# A three-helix minibinder against the histidine phosphotransferase ChpT

## The starting interface

The starting design is a 73-residue minibinder that lies against the helices of a ChpT C-terminal domain-containing protein from Alphaproteobacteria. All structures and changes in binding described here are predicted, and none is measured.

Target sequence: MDVMLHPRVVELIASRICHDLVSPVGAVNNGVELMQELGEDAGDEAIKLISDSAQQASIRLKAFRLSYGAAGTDKNIGFKDIREAFSDLLKAGRVQVEFEPDLGVKFSMPPRGFFKCMLNLLVMAEECNHGEGKITVSALEGNKGIKVLVTGKNPGFREGADAALKGETTPENLDPRSVHAYITGRFAAYFGFDLSWQGQPDFGRVEFQLSFKP

Starting binder: QSAIERIAKAFRSGDPEEFARALAELAKAKALKREFAEIEEKLEELAKQNPKVQQLLEQYTDAFSLFISLLQM

Modelled complex:
Amino acid sequence: MDVMLHPRVVELIASRICHDLVSPVGAVNNGVELMQELGEDAGDEAIKLISDSAQQASIRLKAFRLSYGAAGTDKNIGFKDIREAFSDLLKAGRVQVEFEPDLGVKFSMPPRGFFKCMLNLLVMAEECNHGEGKITVSALEGNKGIKVLVTGKNPGFREGADAALKGETTPENLDPRSVHAYITGRFAAYFGFDLSWQGQPDFGRVEFQLSFKP
Amino acid sequence: QSAIERIAKAFRSGDPEEFARALAELAKAKALKREFAEIEEKLEELAKQNPKVQQLLEQYTDAFSLFISLLQM
């Protein structure tokens, strides 16, 4: 618990947020500068660059608000919001996501923080795919939580992320590769969810389970 | 009260909402906020001269508003 009070964790999360926004915000600025320099000669290409880049910034910001910010525990947040935020994050990449039908119905009134923890787990699962593969999300028996199945060529934790997820890493030893896993585990513990996982290296898969007590 | 002290207090409680509020006071977030605002001003000037930019300004302002919402606790 003392590790969550450490300025290092906050610094790394803030650095992660800012790092992910540098590229799309910079691209918006590049398009704006092109229009300032060329005027009408910039054409529709500059307009499209600005539009696409602003959309990329919005996608990341919505995910950060849900995963790290207060929006993720808002009473009005539902499964659809998590599905859309995560699916939008993956559109530019080579990781596919599939959600079991009716998850929104199955989790219409989950415990507080469940959707925040779900999004954090999904982002961590994407990190385990190393940029390529598939993530399958389904309900656990009795709708007591979700299963997140990560499949691909060689799914697995980034260096140090498994220890960080368990809370075994001191704040001084966290880095950009491990901090998201760390906060994922700490939020799950804070809201009272059970988070477990197992690897199946012979089958190219890692499975996570996020569950709550009935 | 310094940003570090507020962050430490929020983490001691383990409250994710307090954690989110503390992020807004970090220097890196302040620098990015400034960059968002500067780009918005440039887009506002361009929109006066080019109607197609008005829709881009609205889209960009929506993104900036999301960022500000993350910073406002």
């Amino acid at each position: 618990m003392d590790v969550m009070l450490h300025p290092r964790v906050v610094e790394l999360i803030a650095s992660r947020i800012c790092h992910d926004l540098v590229s799309p915000v910079g691209a918006v600025n590049n398009g704006v500068e092109l229009m300032q320099e060329l005027g009408e000669d910039a054409g529709d290409e500059a307009i499209k660059l600005i539009s696409d880049s602003a959309q990329q910034a919005s996608i990341r910001l919505k995910a950060f608000r849900l995963s790290y910010g207060a929006a993720g525990t808002d009473k009005n947040i539902g499964f659809k919001d998590i599905r859309e935020a995560f699916s939008d994050l993956l559109k530019a990449g080579r990781v596919q996501v599939e959600f079991e039908p009716d998850l929104g119905v199955k989790f219409s009134m989950p415990p507080r923080g469940f959707f925040k923890c779900m999004l954090n787990l999904l982002v961590m699962a994407e990190e385990c795919n190393h940029g390529e593969g598939k993530i399958t999300v389904s309900a656990l028996e009795g709708n007591k939580g979700i299963k997140v199945l990560v499949t691909g060529k060689n799914p697995g934790f980034r260096e140090g992320a498994d220890a960080a997820l368990k809370g075994e890493t001191t704040p001084e030893n966290l880095d950009p590769r491990s901090v998201h896993a760390y906060i994922t585990g700490r939020f799950a513990a804070y809201f009272g969810f059970d988070l477990s996982w197992q690897g199946q290296p012979d089958f190219g898969r890692v499975e996570f389970q996020l569950s709550f007590k009935p | 009260q310094s940003a570090i002290e507020r962050i430490a207090k929020a983490f001691r409680s383990g409250d994710p909402e307090e954690f989110a509020r503390a992020l807004a006071e970090l220097a890196k977030a302040k620098a990015l906020k400034r960059e968002f605002a500067e780009i918005e001003e440039k887009l506002e000037e361009l929109a006066k001269q080019n109607p197609k930019v008005q829709q881009l300004l609205e889209q960009y302002t929506d993104a900036f508003s999301l960022f500000i919402s993350l910073l406002q606790m």

Binder helix 2 runs along the target from Cys18 to Gln36, while helix 3 follows target Asp44 to Arg65. Helix 1 makes only light contact, at target Val10. Each step mutates the best design so far and is compared with it.

## The faces of helices 2 and 3

Step 1 mutates binder Leu56 to Val and Gln59 to Glu. Leu56 rests on target Ile47, Ile50 and Ser51, and Gln59 hydrogen-bonds to that serine. Predicted binding is greatly improved, and both mutations are kept. Val56 reaches the same residues with less bulk, and Glu59 retains a bond to target Ser51. A more compact fit may help, though the two effects cannot be separated.

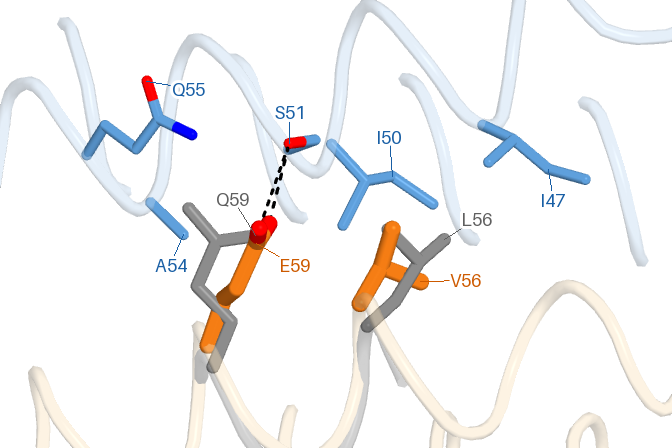
Leu56 to Val and Gln59 to Glu near target Ile47, Ile50 and Ser51, with old side chains gray, new ones orange and target residues blue. Only one of the repeated predictions is pictured each time, with dashes for its possible hydrogen bonds; the description keeps to bonds found in a majority of the models.

Step 2, in helix 2, changes Ala29 to Leu and Glu35 to Gln. Ala29 has no lasting contact, and Glu35 touches target Val25. The pair is predicted to boost binding and is carried forward. The binder shifts, with Gln35 still on target Val25 and Leu29 now against target Ala14, Ile17 and Cys18. Covering this nonpolar patch is the likelier source of the gain.

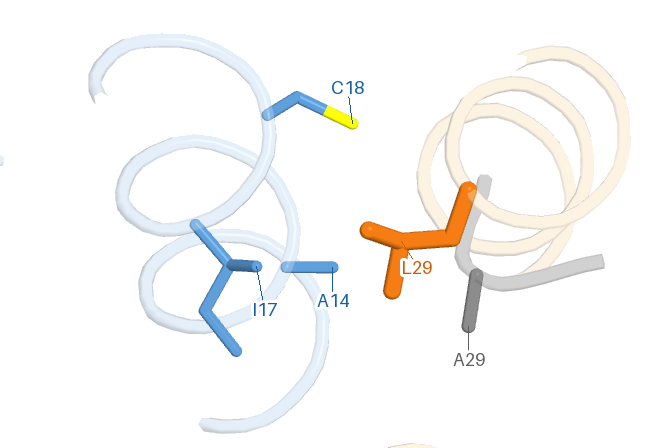
Ala29 to Leu beside target Ala14, Ile17 and Cys18.

Step 3 combines Ala10 to Leu with Ala63 to Trp. The alanines respectively graze target Leu5 and sit on target Ser58. Predicted binding is sharply reduced. Leu10 settles on target Leu5 and Trp63 adds target Ala54, but helices 1 and 2 lose contacts elsewhere. The large indole may prop the surfaces apart.

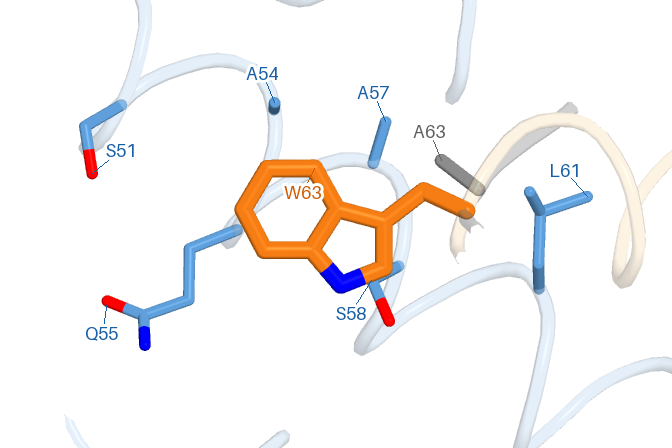
Ala63 to Trp near target Ala54 and Ser58.

## The target's N-terminal region

Step 4 mutates Phe11 to Met and Leu29 to Ser. Phe11 has no steady partner, whereas Leu29 covers the patch around target Ile17. These mutations are predicted to destabilize the complex severely. Met11 gains target Leu5, His6 and Pro7, including a backbone hydrogen bond, but Ser29 loses the patch. A small polar side chain probably cannot replace leucine there.

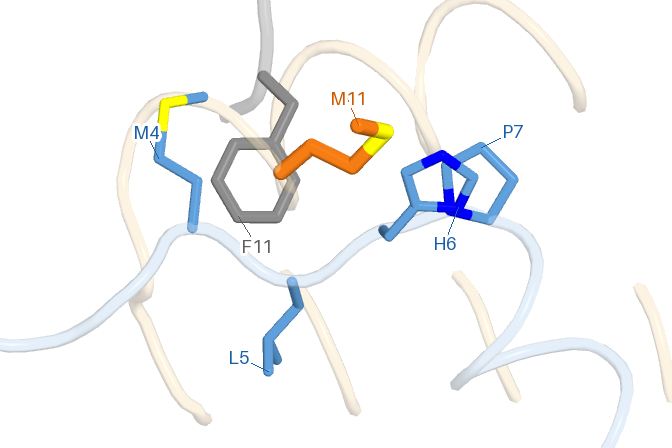
Phe11 to Met near target Leu5, His6 and Pro7, with the old binder superposed on the new pose.

In step 5, the mutations are Arg6 to Met and Glu18 to Gln. Arg6 touches target Leu5, and Glu18 lies near the like charge of target Glu172. Predicted binding is essentially unchanged, so neither is adopted. Met6 keeps the contact, and Gln18 meets target Pro7. The repulsion removed may have been weak.

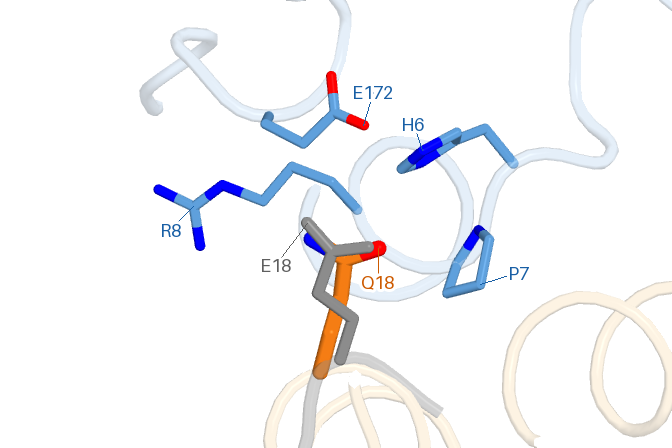
Glu18 to Gln near target Pro7 and Glu172.

## Central contacts of helices 2 and 3

Step 6 pairs Glu18 to His, again near target Glu172, with Glu59 to Tyr, at a position now hydrogen-bonded to target Ser51 and Gln55. Predicted binding is reduced. His18 leans on target Arg8, while Tyr59 only brushes its former partners. Because position 18 tolerates glutamine, the lost hydrogen bonds are the more plausible cause.

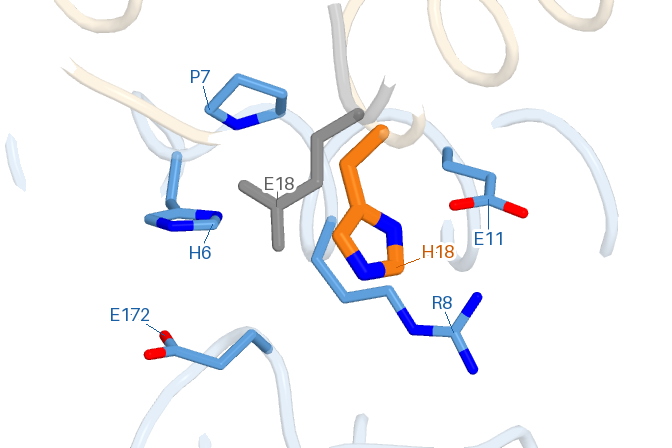
Glu18 to His near target Arg8 and Glu172.

Step 7 changes Ile7 to Leu, over target Val10, and Leu32 to Trp, over target Leu21 and Val25. Predicted binding stays about level, and the pair is set aside. Leu7 adds target Pro7 and Trp32 adds target Val22, but binder Gln35 leaves target Val25. Gains and losses may cancel.

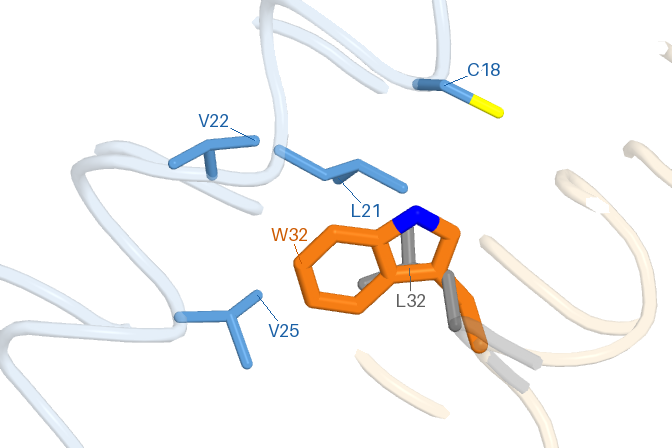
Leu32 to Trp beside target Leu21, Val22 and Val25.

Step 8 mutates Gln35 to Ile and Val56 to Leu. Gln35 contacts target Val25, and Val56 contacts target Ile50 and Ser51. The combination is predicted to diminish binding. Ile35 hardly reaches the valine. Leu56 adds target Ile47, but binder Leu43 loses target Ile50 and Glu59 loses a hydrogen bond. Together with step 1, this suggests that leucine crowds the site.

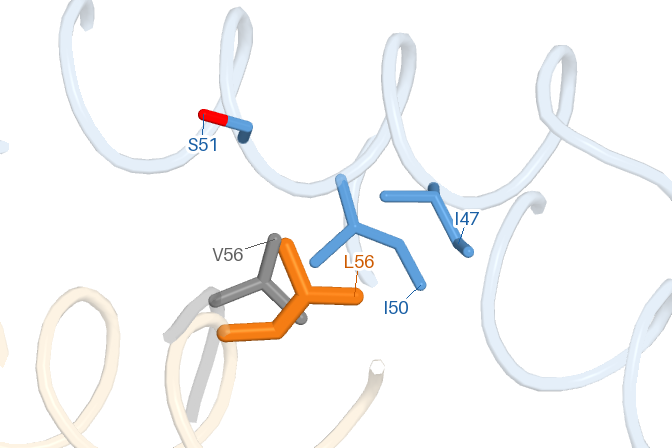
Val56 to Leu beside target Ile47, Ile50 and Ser51.

Step 9 introduces Glu25 to Phe and Tyr60 to Phe, at positions touching target Glu11 and Ser15, and target Val28, respectively. Predicted binding is about the same, and neither is retained. Phe25 finds no regular partner, while Phe60 holds target Val28 and adds Ala54. The tyrosine hydroxyl appears dispensable.

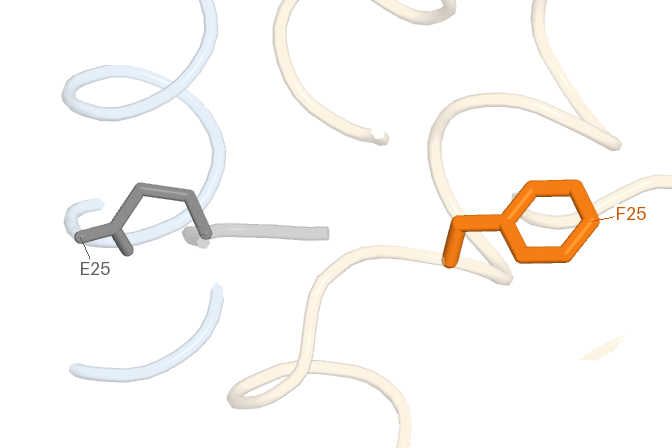
Glu25 to Phe, with the old binder superposed on the new pose and no target residue close enough to draw.

## The C-terminal end of helix 3

Step 10 changes Leu66 to Phe and Leu70 to Glu. Leu66 nestles among target Ser58, Leu61, Lys62 and Arg65, and Leu70 lies on target Ile17, Phe64 and Arg65. Predicted binding is greatly reduced. The binder moves, and Phe66 keeps only target Arg65. Glu70 forms a salt bridge with that arginine and a hydrogen bond to target Ala71, which apparently cannot repay the lost hydrophobic burial.

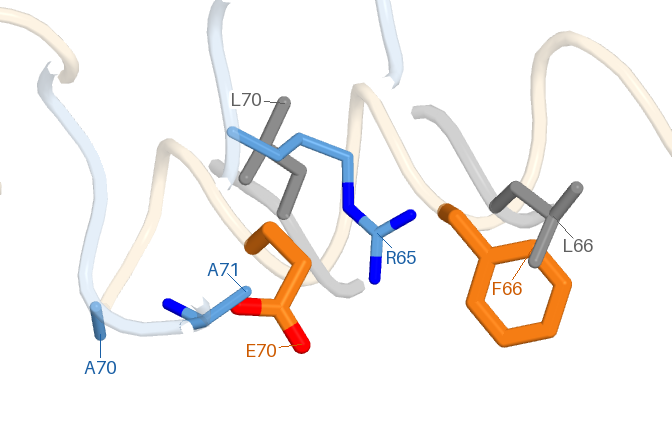
Leu66 to Phe and Leu70 to Glu near target Arg65 and Ala71, with the old binder superposed on the new pose.

Step 11 takes Tyr60 to His, on target Val28, and Leu66 to Gln, in the hollow beside target Leu61. The pair is predicted to diminish binding strongly. His60 trades the valine for target Ala54 and Gln55, and Gln66 engages only target Arg65. Both polar replacements abandon nonpolar partners, so either could be responsible.

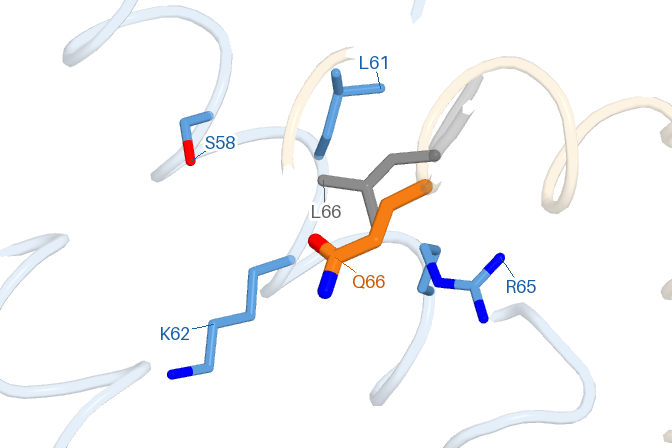
Leu66 to Gln near target Ser58, Leu61, Lys62 and Arg65.

## The rim and the helical core

Step 12 mutates Gln1 to Met and Lys52 to Arg. Gln1 has no persistent contact, while Lys52 forms a salt bridge with target Asp44 and touches target Ile47. The mutations are predicted to stabilize the complex, and both are carried forward. Met1 remains free and Arg52 has the same partners as lysine, so the contacts do not explain the gain.

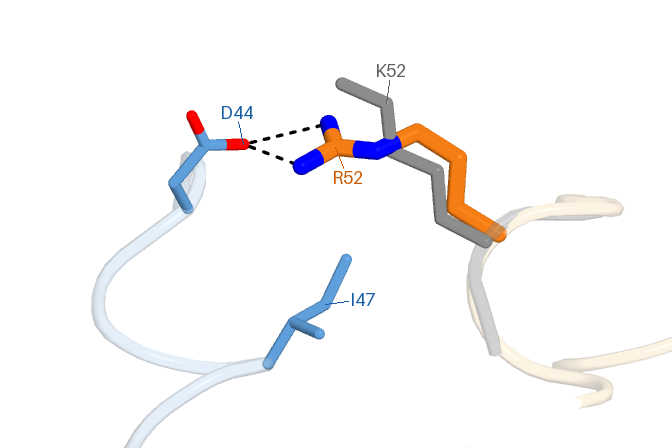
Lys52 to Arg beside target Asp44 and Ile47.

In step 13, the mutations are Phe11 to Tyr and Lys42 to Met. Phe11 now rests on target Leu5, His6 and Pro7, and Lys42 on target Val32. Predicted binding is effectively unchanged, and the pair is dropped. Tyr11 disengages, while Met42 keeps the valine. Neither the Phe11 contacts nor the lysine charge seems essential.

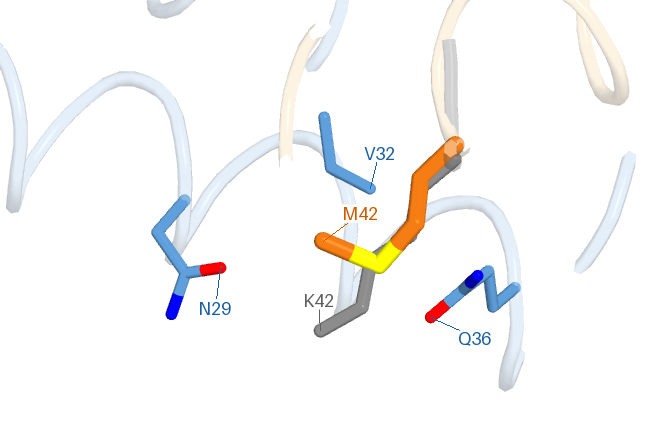
Lys42 to Met near target Val32.

Step 14 changes Leu29 to Pro, at the patch around target Ile17, and Ala63 to Pro, opposite target Ser58. Predicted binding is drastically reduced. No reliable pose emerges, so contacts cannot be assigned. Proline lacks the backbone NH needed for helical hydrogen bonding and probably distorts helices 2 and 3.

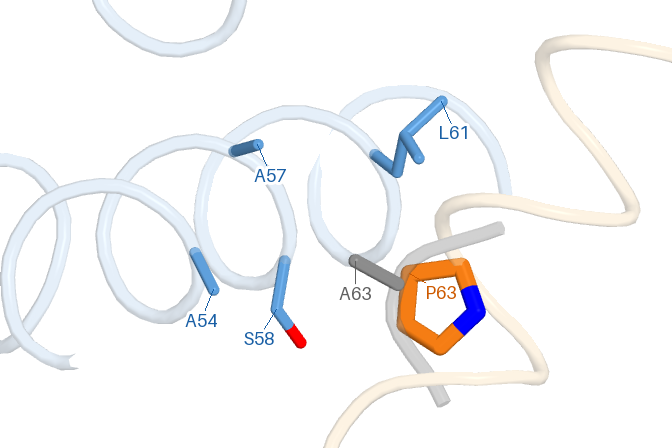
Ala63 to Pro near target Ala54, Ser58 and Leu61.

Step 15 combines Arg52 to Met with Met73 to Leu. Arg52 pairs with target Asp44, and the terminal Met73 lies on target Tyr68 and Gly69. Predicted binding is nearly unchanged, and neither is kept. Both new side chains merely skim their neighbors, suggesting that these peripheral contacts, including the salt bridge, contribute little.

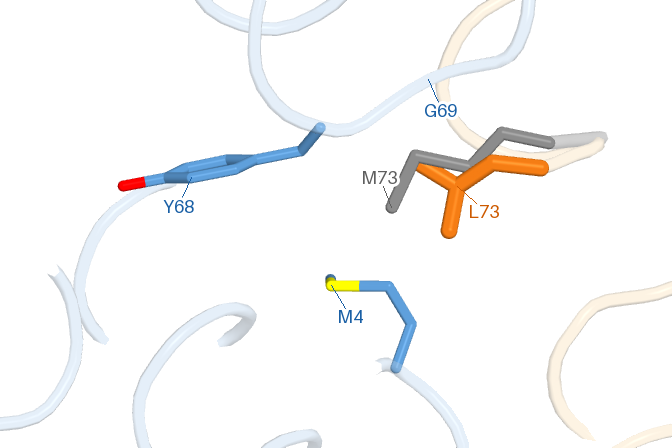
Met73 to Leu near target Tyr68 and Gly69.

Step 16 mutates Val56 to Thr, against target Ile50 and Ser51, and Leu70 to Lys, against target Ile17, Phe64 and Arg65. The pair is predicted to destabilize the complex greatly. The binder shifts, with Thr56 retaining only target Ile50 and Lys70 only target Arg65. As in step 10, a charge at position 70 seems ill-suited to its hydrophobic partners, although threonine may share the cost.

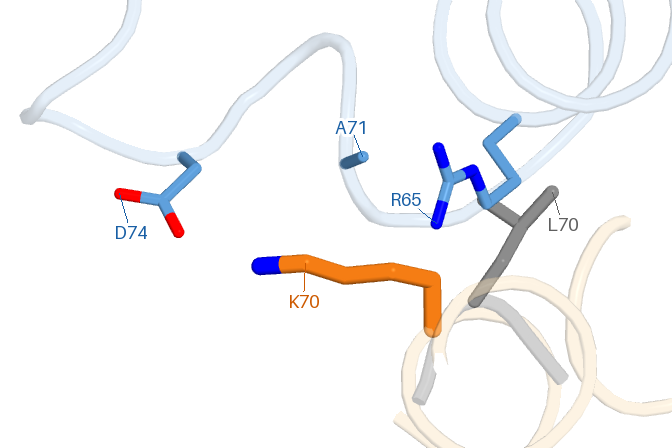
Leu70 to Lys near target Arg65, with the old binder superposed on the new pose.

## The resulting interface

The best design overall comes from step 12 and carries Met1, Leu29, Gln35, Arg52, Val56 and Glu59. Its interface is modelled with confidence, and its predicted binding is greatly improved over the start.

Final binder: MSAIERIAKAFRSGDPEEFARALAELAKLKALKRQFAEIEEKLEELAKQNPRVQQVLEEYTDAFSLFISLLQM

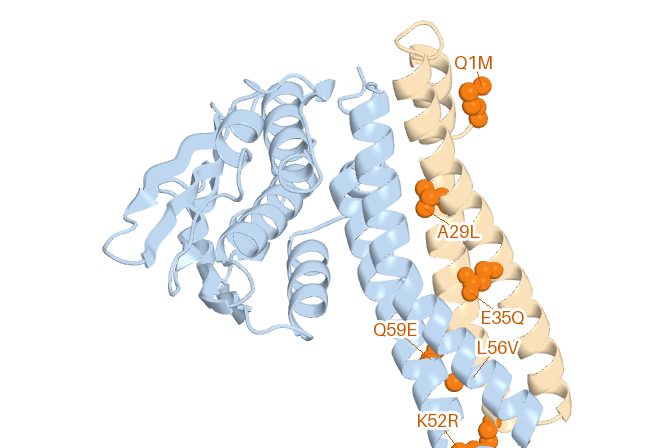
The final complex, with the target pale blue, the binder pale orange and side chains that differ from the start as orange spheres.

The predictions favor close-fitting nonpolar side chains on intact helices, although paired mutations leave individual contributions uncertain. Binder Leu29 covers target Ala14, Ile17 and Cys18, Leu66 sits against target Leu61, and Leu70 meets target Ile17 and Phe64. The favored helix 3 also has a compact valine at 56, a glutamate at 59 that bonds to target Ser51 and Gln55, tyrosine or phenylalanine at 60 over target Val28, and alanine at 63. Positions 6, 42, 52 and 73 appear more permissive. The predictions argue against polar or charged residues at 29, 66 and 70, extra bulk at 56, 63 and 66, and prolines within the binding helices.